Fitting a nanobody to PqqD, one swap at a time

The target is coenzyme PQQ synthesis protein D (PqqD) from Demequina.

Target sequence: MIPDDALVTATWDDLIERDGQALALSGNDVSLLSELATAAVLFCAEGDATVSAIAAHLEELFGAPEGADTSAAVREVLTTLQNRGVVSITG

Starting nanobody, the first template, numbered sequentially along the chain: EVQLVESGGGLVQPGGSLRLSCVGSGRILRYYAIGWYRQAPGQEPEFLARIRLSGTTDYADSVKGRFTISRDLAKSTVYLQMDYLKPEDTAVYYCNAERRRIGDEAWGQGTQVTVSS

Predicted structure:
């Protein structure tokens, strides 16, 4: 499990954002990001951020589903982004 | 496209207060840091304050303690509360939306603030 204080760094080479969705280039990979993933990536593009700070920001923007674990959803998104080379998680 | 509209400028006496508003199109505050700048005649533009996506704020030393930046995400609005105004604060005030790593920005049209007896 990724700790709440793990540091997330944006590692994409290029990014195009329109209407809350982004295309990210990392190496030879092009990824179309969901609105949630786009917001997370834009947040850490302003500077490195902890998992907990990203989760708080996304909850502010999109709200928390009733009974849902926001941290688990955020970790899943961040793991997918790391696998695509869009972010790097160090903790 | 990103559009910004400033309001709230006007004439105020020294020691008075004003609150400026910057309304952004769409959901601009989800994607852009918003800053305030001012320019007096014959002078270079001056950075005043910025609010980032996280809600973290930065202030120029010249206004720290007197100016406060804040936001309302639901209204897509950023405010600049200006207290203890001085004649030297007379300028056109602009809001700016930027994303430094992506390298894009947008500016509002400006609102005049005049501090005079």
């Amino acid at each position: 499990m990724i700790p709440d204080d793990a540091l997330v760094t944006a590692t994409w080479d290029d990014l195009i954002e329109r209407d809350g969705q982004a295309l990210a280039l990392s190496g030879n990979d092009v990824s179309l990001l969901s609105e949630l993933a786009t917001a997370a990536v834009l947040f850490c593009a302003e500077g490195d951020a902890t998992v907990s700070a990203i989760a708080a920001h996304l909850e502010e923007l999109f709200g928390a589903p009733e009974g849902a674990d926001t941290s688990a959803a955020v970790r899943e998104v961040l793991t997918t982004l790391q696998n695509r080379g869009v972010v790097s998680i160090t903790g | 496209e990103v559009q910004l509209v400033e309001s709230g400028g006007g004439l105020v006496q020294p020691g008075g207060s004003l609150r400026l508003s910057c309304v952004g199109s769409g959901r601009i505050l989800r994607y852009y840091a918003i800053g305030w700048y001012r320019q007096a005649p014959g002078q270079e533009p001056e950075f005043l304050a910025r609010i980032r996506l996280s809600g973290t704020t930065d202030y120029a030393d010249s206004v720290k303690g007197r100016f406060t930046i804040s936001r309302d995400l639901a209204k897509s609005t950023v405010y600049l509360q200006m207290d203890y105004l001085k004649p030297e604060d007379t300028a056109v005030y602009y809001c700016n939306a930027e994303r430094r790593r992506i390298g894009d920005e947008a500016w509002g049209q400006g609102t005049q603030v005049t501090v005079s007896s």

The structures and binding effects described here are all computed predictions; none has been measured.

Q: Tyr31 and Ala33 both sit in the binder's CDR1. How does the candidate Tyr31Trp + Ala33Val compare with the template?

A: This pair is predicted to be harmful, so the template stays as it is. Tyr31 packs against the target's Gly20 and Leu42; Trp31 keeps both and adds Ala39. Val33 packs on Glu46, which Ala33 only grazes, and the binder's Arg100 gains a backbone hydrogen bond to Glu46. But Leu53 in CDR2 loses its packing on Leu42 and Glu46 and its backbone hydrogen bond to Glu46. Perhaps the bulkier side chains gain local contact at Leu53's expense.

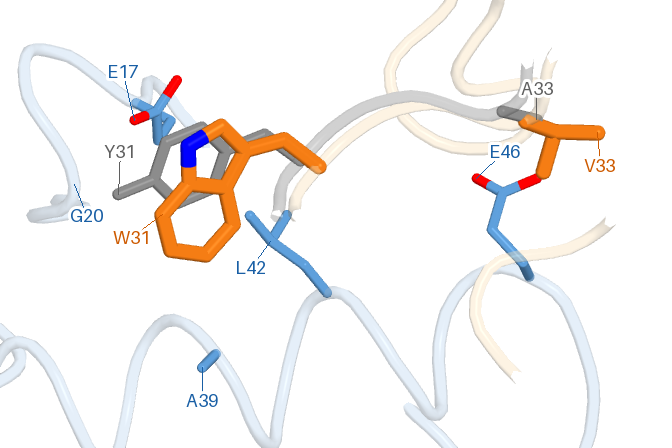
Tyr31Trp + Ala33Val, with the old side chains in gray, the new ones in orange and the target's Gly20, Ala39, Leu42 and Glu46 in blue. In every panel, a dashed line is a polar contact in that particular model; the text counts only contacts that most of the models share.

Q: What happens when a CDR2 swap is joined to a CDR3 swap, as Leu53Asn + Arg99Trp?

A: The candidate is a far poorer predicted binder, and the template is kept. Leu53 packs on the target's Leu42, Phe43 and Glu46 and makes a backbone hydrogen bond to Glu46, while Arg99 forms a salt bridge with Glu17. The model finds no dependable placement for either new residue. Asn is more polar than Leu, and Trp has no charge to offer Glu17, so either swap could plausibly hurt; the pair cannot say which does.

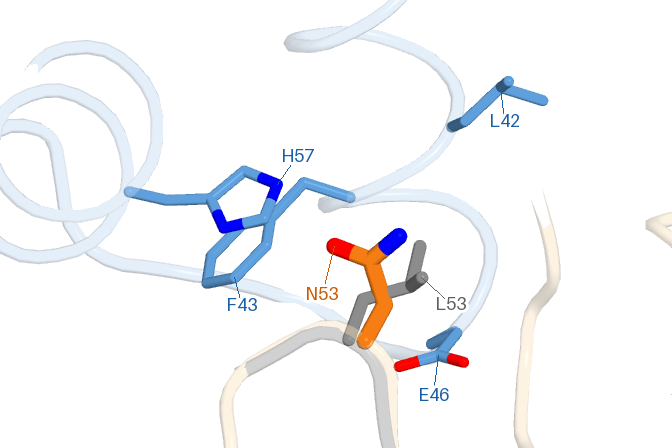
Leu53Asn laid onto the earlier design's pose, near the target's Leu42, Phe43, Glu46 and His57.

Q: Does the template accept Tyr31Phe in CDR1 together with Arg52Lys in CDR2?

A: No: the modelled interaction gets much weaker, and neither swap is carried forward. Tyr31 packs on the target's Gly20 and Leu42, and Arg52 makes only slight contact with Glu46. In the candidate, neither position is modelled with confidence. Phe keeps the aromatic ring but drops the hydroxyl, and Lys keeps the positive charge, so these are mild changes on paper. The contacts do not explain so large a loss.

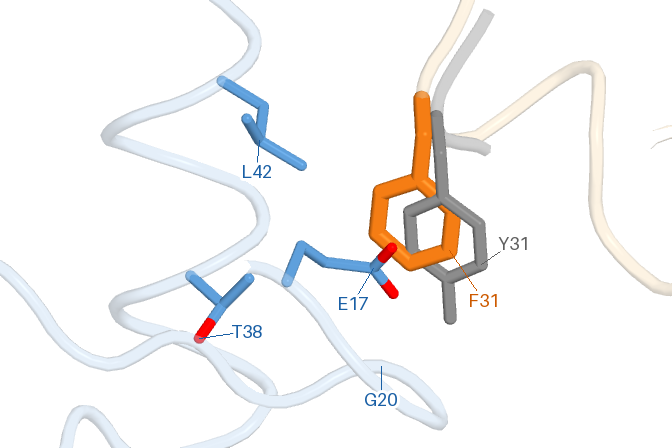
Tyr31Phe beside the target's Glu17, Gly20, Thr38 and Leu42.

Q: Arg99, in CDR3, faces the target's Glu17. What does Arg99Phe do on its own?

A: It is predicted to be severely damaging, and the template keeps its Arg. Arg99 holds a salt bridge with Glu17. Phe99 has no reliable modelled position, so its new contacts cannot be read. The likely reason is charge: Phe is neutral and cannot pair with an acidic residue. Because this swap stands alone, the predicted loss belongs to it.

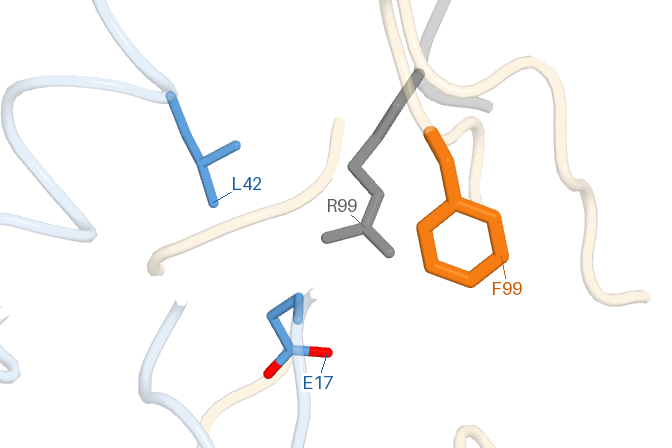
Arg99Phe near the target's Glu17 and Leu42.

Q: How does the template respond to Leu53Asn in CDR2 plus Arg101Leu in CDR3?

A: This candidate is a much poorer predicted binder, and the template does not change. Leu53 brings its packing on Leu42, Phe43 and Glu46, plus the backbone hydrogen bond to Glu46. Arg101 packs on the target's Ala10 and Trp12, and its side chain hydrogen-bonds to the backbone of both. Neither replacement settles into a trustworthy pose. Leu101 cannot make side-chain hydrogen bonds, which may contribute, but the two effects are not separated.

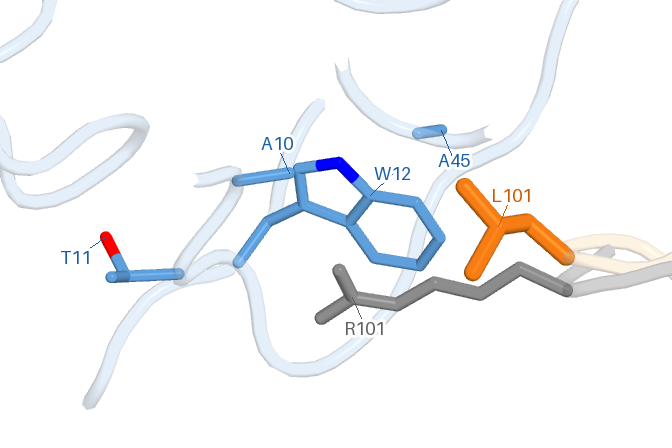
Arg101Leu laid onto the earlier design's pose, near the target's Ala10, Thr11, Trp12 and Ala45.

Q: Ala33 in CDR1 and Arg52 in CDR2 both lie close to the target's Glu46. What does Ala33Pro + Arg52Lys do?

A: Together they are predicted to be strongly harmful, and the template stands. In the template, both residues touch Glu46 only lightly, so little direct contact is at stake. Pro33 and Lys52 are both left without a confident placement. Lys preserves the positive charge of Arg, so lost charge is not the answer, and the contacts offer no other.

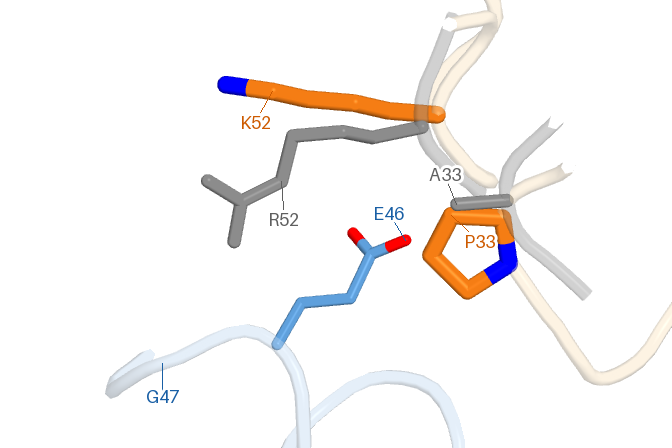
Arg52Lys and Ala33Pro near the target's Glu46 and Gly47.

Q: Can Tyr31Trp in CDR1 be combined with Arg101Ser in CDR3?

A: The modelled interaction gets far weaker, and both original residues remain in the template. Tyr31 packs on Gly20 and Leu42 of the target; Arg101 packs on Ala10 and Trp12 and hydrogen-bonds to their backbone. The model is unsure where Trp31 and Ser101 go. Ser is much shorter than Arg and may not span the same distance, though Tyr31Trp could share the blame.

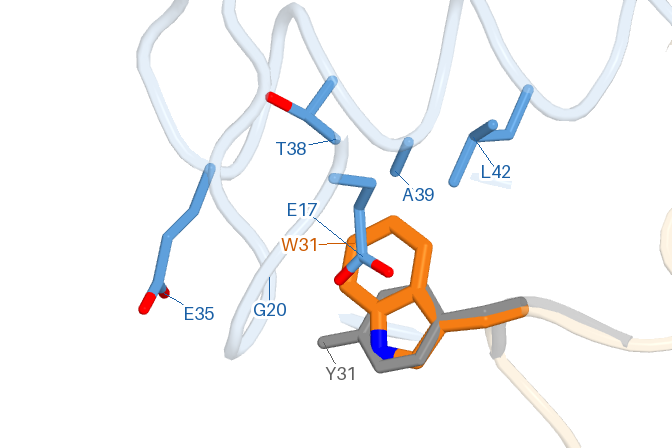
Tyr31Trp laid onto the earlier design's pose, near the target's Glu17, Gly20, Glu35, Thr38, Ala39 and Leu42.

Q: What is the effect of Arg30Tyr in CDR1 with Leu53Met in CDR2?

A: The pair is predicted to be tolerated, with about the same binding as the template, which is retained. Arg30 packs on the target's Leu61 and hydrogen-bonds to its backbone. Tyr30 packs on His57, Glu60 and Leu61, with a backbone hydrogen bond to His57. Met53 keeps Phe43 and Glu46 but loses Leu42 and the backbone hydrogen bond. The binder's Arg27 and Tyr31 gain contact with Leu61, while Tyr31 leaves Gly20 and Arg71 loses its salt bridge with Glu60. Gains and losses may roughly cancel.

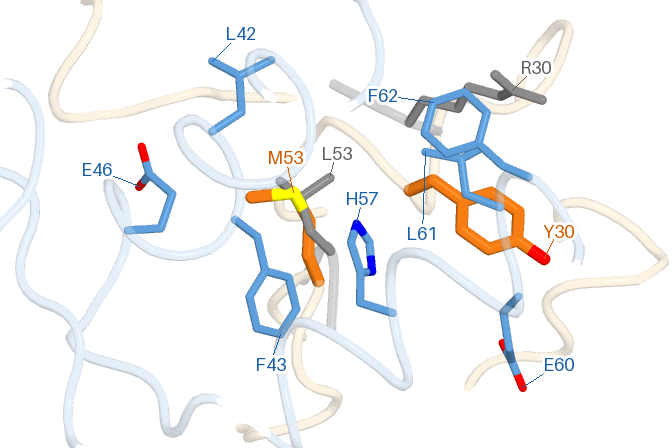
Leu53Met and Arg30Tyr among the target's Leu42, Phe43, Glu46, His57, Glu60, Leu61 and Phe62.

Q: What if both positions receive a more polar or less charged residue, as in Leu53Arg + Arg99His?

A: The candidate is predicted to be highly damaging, and the template is unchanged. Leu53 has packing on Leu42, Phe43 and Glu46 to lose, and Arg99 its salt bridge with Glu17. Neither new side chain is placed with confidence. A charged Arg suits a greasy contact poorly, and His is usually mostly neutral, so each swap is a plausible cause; neither is isolated.

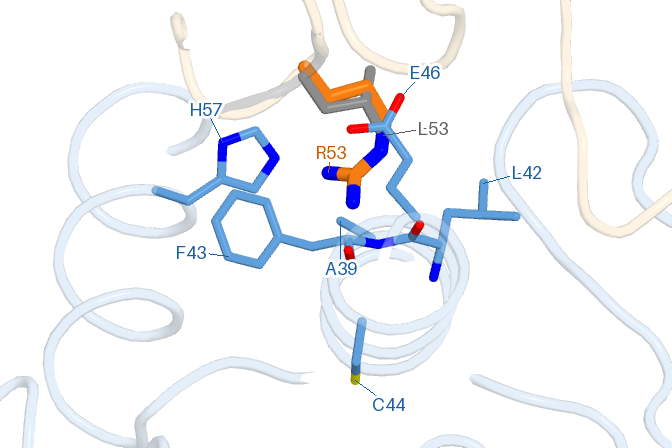
Leu53Arg laid onto the earlier design's pose, near the target's Ala39, Leu42, Phe43, Cys44, Glu46 and His57.

Q: How does Tyr31Ile in CDR1 fare alongside Ser54Thr in CDR2?

A: It makes a far poorer predicted binder, and the template keeps Tyr31 and Ser54. Tyr31 packs on the target's Gly20 and Leu42, and Ser54 packs on Phe43. The new residues have no well-defined pose. Ile is greasy but lacks an aromatic ring and a hydroxyl, which may matter here; the part played by Ser54Thr is unknown.

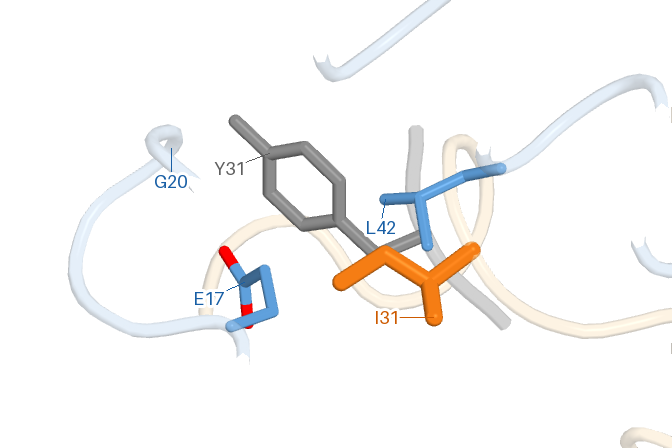
Tyr31Ile near the target's Glu17, Gly20 and Leu42.

Q: What does Ala33Pro do to this template when nothing else changes?

A: Alone, it is predicted to be sharply harmful, and Ala33 stays. Ala33 makes only slight contact with the target's Glu46, and Pro33 cannot be placed reliably. Proline is enough to cause a large predicted loss on this template, so the role of Arg52Lys in the earlier pair remains open. Proline does restrict a loop's backbone, but the contacts do not show whether that is the cause.

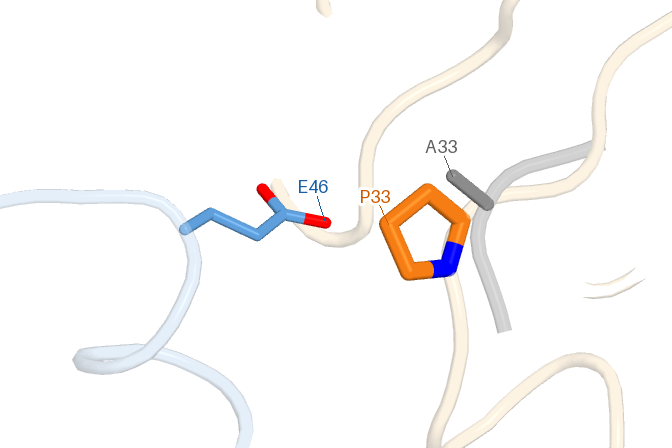
Ala33Pro beside the target's Glu46.

Q: Leu53 is greasy, and so is Phe. Does Leu53Phe work by itself?

A: It does not: the swap is predicted to be very damaging, and the template keeps Leu53. The original side chain packs on the target's Leu42, Phe43 and Glu46, and its backbone hydrogen-bonds to Glu46. Phe53 gets no confident position. Since greasiness is retained, the larger, rigid ring may simply fit less well.

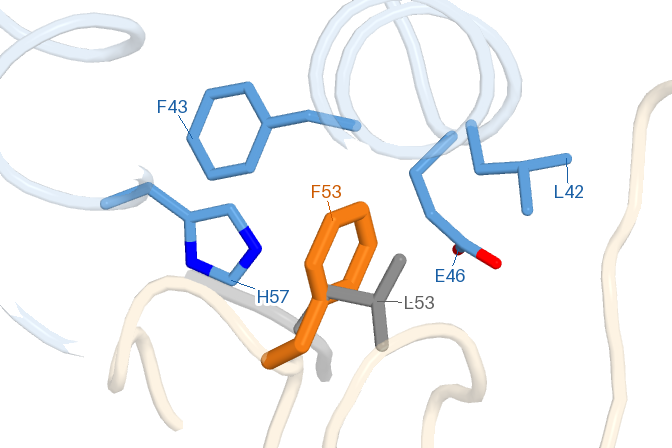
Leu53Phe near the target's Leu42, Phe43, Glu46 and His57.

Q: What does Ala33Pro do when joined by Ile102Leu in CDR3?

A: The pair is predicted to be advantageous, and both swaps enter the template. Pro33 now packs on the target's Glu46. Ile102 packs only on Leu15, whereas Leu102 reaches Trp12, Leu15 and Leu42. Leu's different branching may suit this greasy patch better. Proline failed alone, so its effect depends on its surroundings; Ile102Leu has not been tried alone, so the gain belongs to the pair.

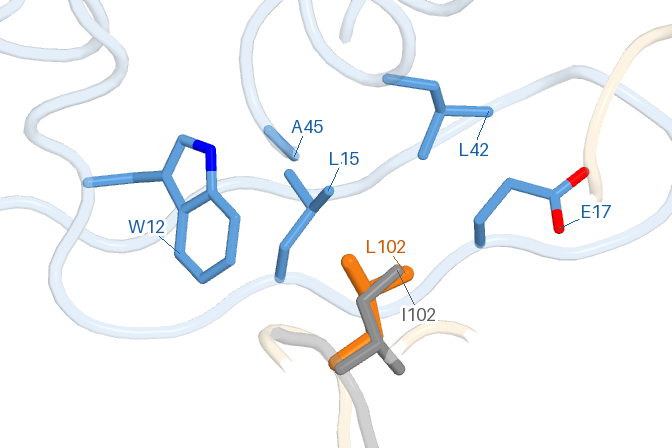
Ile102Leu among the target's Trp12, Leu15, Glu17, Leu42 and Ala45.

Q: With Pro33 and Leu102 in place, what does Arg30Tyr in CDR1 do?

A: The swap is a better predicted binder, and Tyr30 joins the template. Arg30 packs on the target's Leu61 and hydrogen-bonds to its backbone. Tyr30 keeps both interactions and also packs on Phe62. An aromatic side chain that can still hydrogen-bond probably suits this greasy spot. Here the swap stands alone, so the predicted gain is its own.

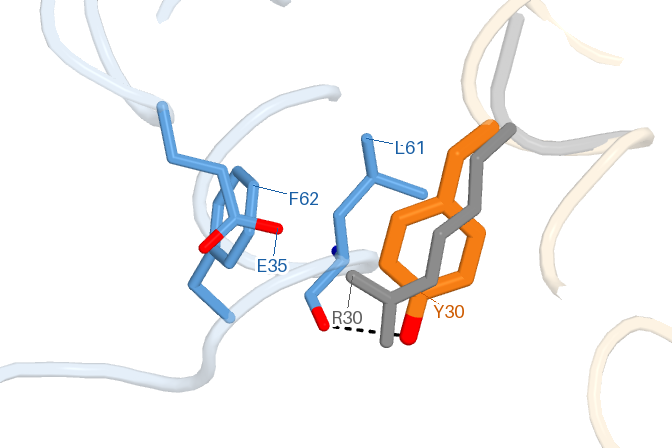
Arg30Tyr near the target's Glu35, Leu61 and Phe62.

Q: What follows from Ile28Val in CDR1 plus Ser54Gly in CDR2?

A: The modelled interaction gets stronger, and the template takes up both swaps. Residue 28 has no steady contact with the target before or after. Ser54 packs on Phe43; Gly54 gives that up and makes a backbone hydrogen bond to His57. Gly's lack of a side chain may let the backbone come close, but the pair leaves the credit unassigned.

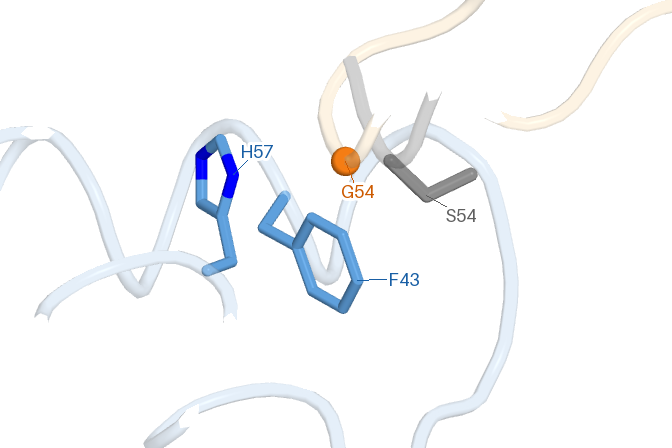
Ser54Gly near the target's Phe43 and His57.

Q: How does the template take Gly54Ala in CDR2 with Leu102Gln in CDR3?

A: Badly: the candidate is predicted to be strongly harmful, and Gly54 and Leu102 remain. Ala54 packs on the target's Phe43 but loses the backbone hydrogen bond to His57. Gln102 holds on to Trp12 and Leu15 but loses Leu42. The binder's Arg71 also loses its salt bridge with Glu60. Polar Gln may suit the greasy patch less well than Leu, though the swaps are not separated.

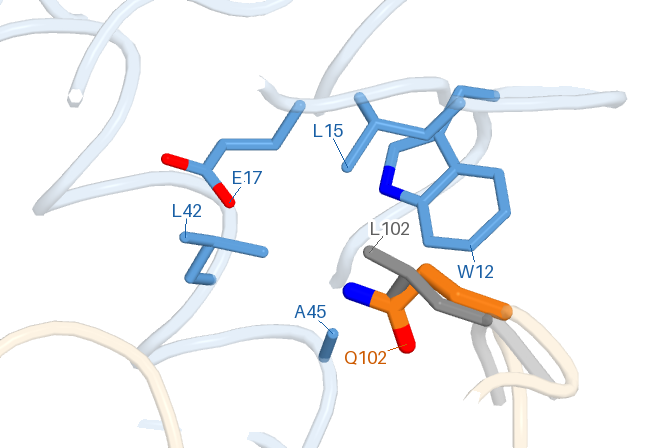
Leu102Gln among the target's Trp12, Leu15, Glu17, Leu42 and Ala45.

The best predicted binder overall is therefore the template carrying Ile28Val, Arg30Tyr, Ala33Pro, Ser54Gly and Ile102Leu. It is predicted to bind far better than the starting nanobody.

Final nanobody: EVQLVESGGGLVQPGGSLRLSCVGSGRVLYYYPIGWYRQAPGQEPEFLARIRLGGTTDYADSVKGRFTISRDLAKSTVYLQMDYLKPEDTAVYYCNAERRRLGDEAWGQGTQVTVSS

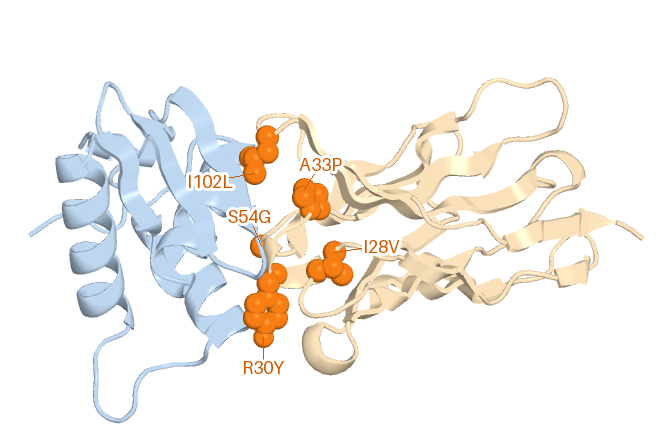
The whole final complex, with the target in pale blue, the binder in pale orange and the side chains that differ from the start as orange spheres.

What this target wants, as far as the predictions go, is greasy side chains set between well-placed positive charges. Position 99 favors Arg, opposite Glu17: Phe alone is strongly damaging, and Trp and His fail in pairs. In the final model, Arg27 and Arg71 likewise pair with Glu35 and Glu60, though neither was varied.

Position 53 favors Leu, against Leu42, Phe43 and Glu46. Phe alone is harmful, Asn and Arg fail in pairs, and Met is tolerated only in company. Position 102 favors Leu over the patch of Trp12, Leu15 and Leu42, with polar Gln a doubtful choice. Position 30 favors Tyr, against Leu61 and Phe62.

Tyr31 and Arg101 look worth keeping, since every candidate that changes them does worse, but always with a second swap. Gly at 54 appears in a favorable pair, while Thr and Ala appear in harmful ones. Pro33 is favored only in the company of Leu102, a reminder to retest a failed swap when its surroundings change. The predictions advise against removing the charge at 99, putting polar or bulky aromatic residues at 53, and assuming that added contacts always mean stronger binding.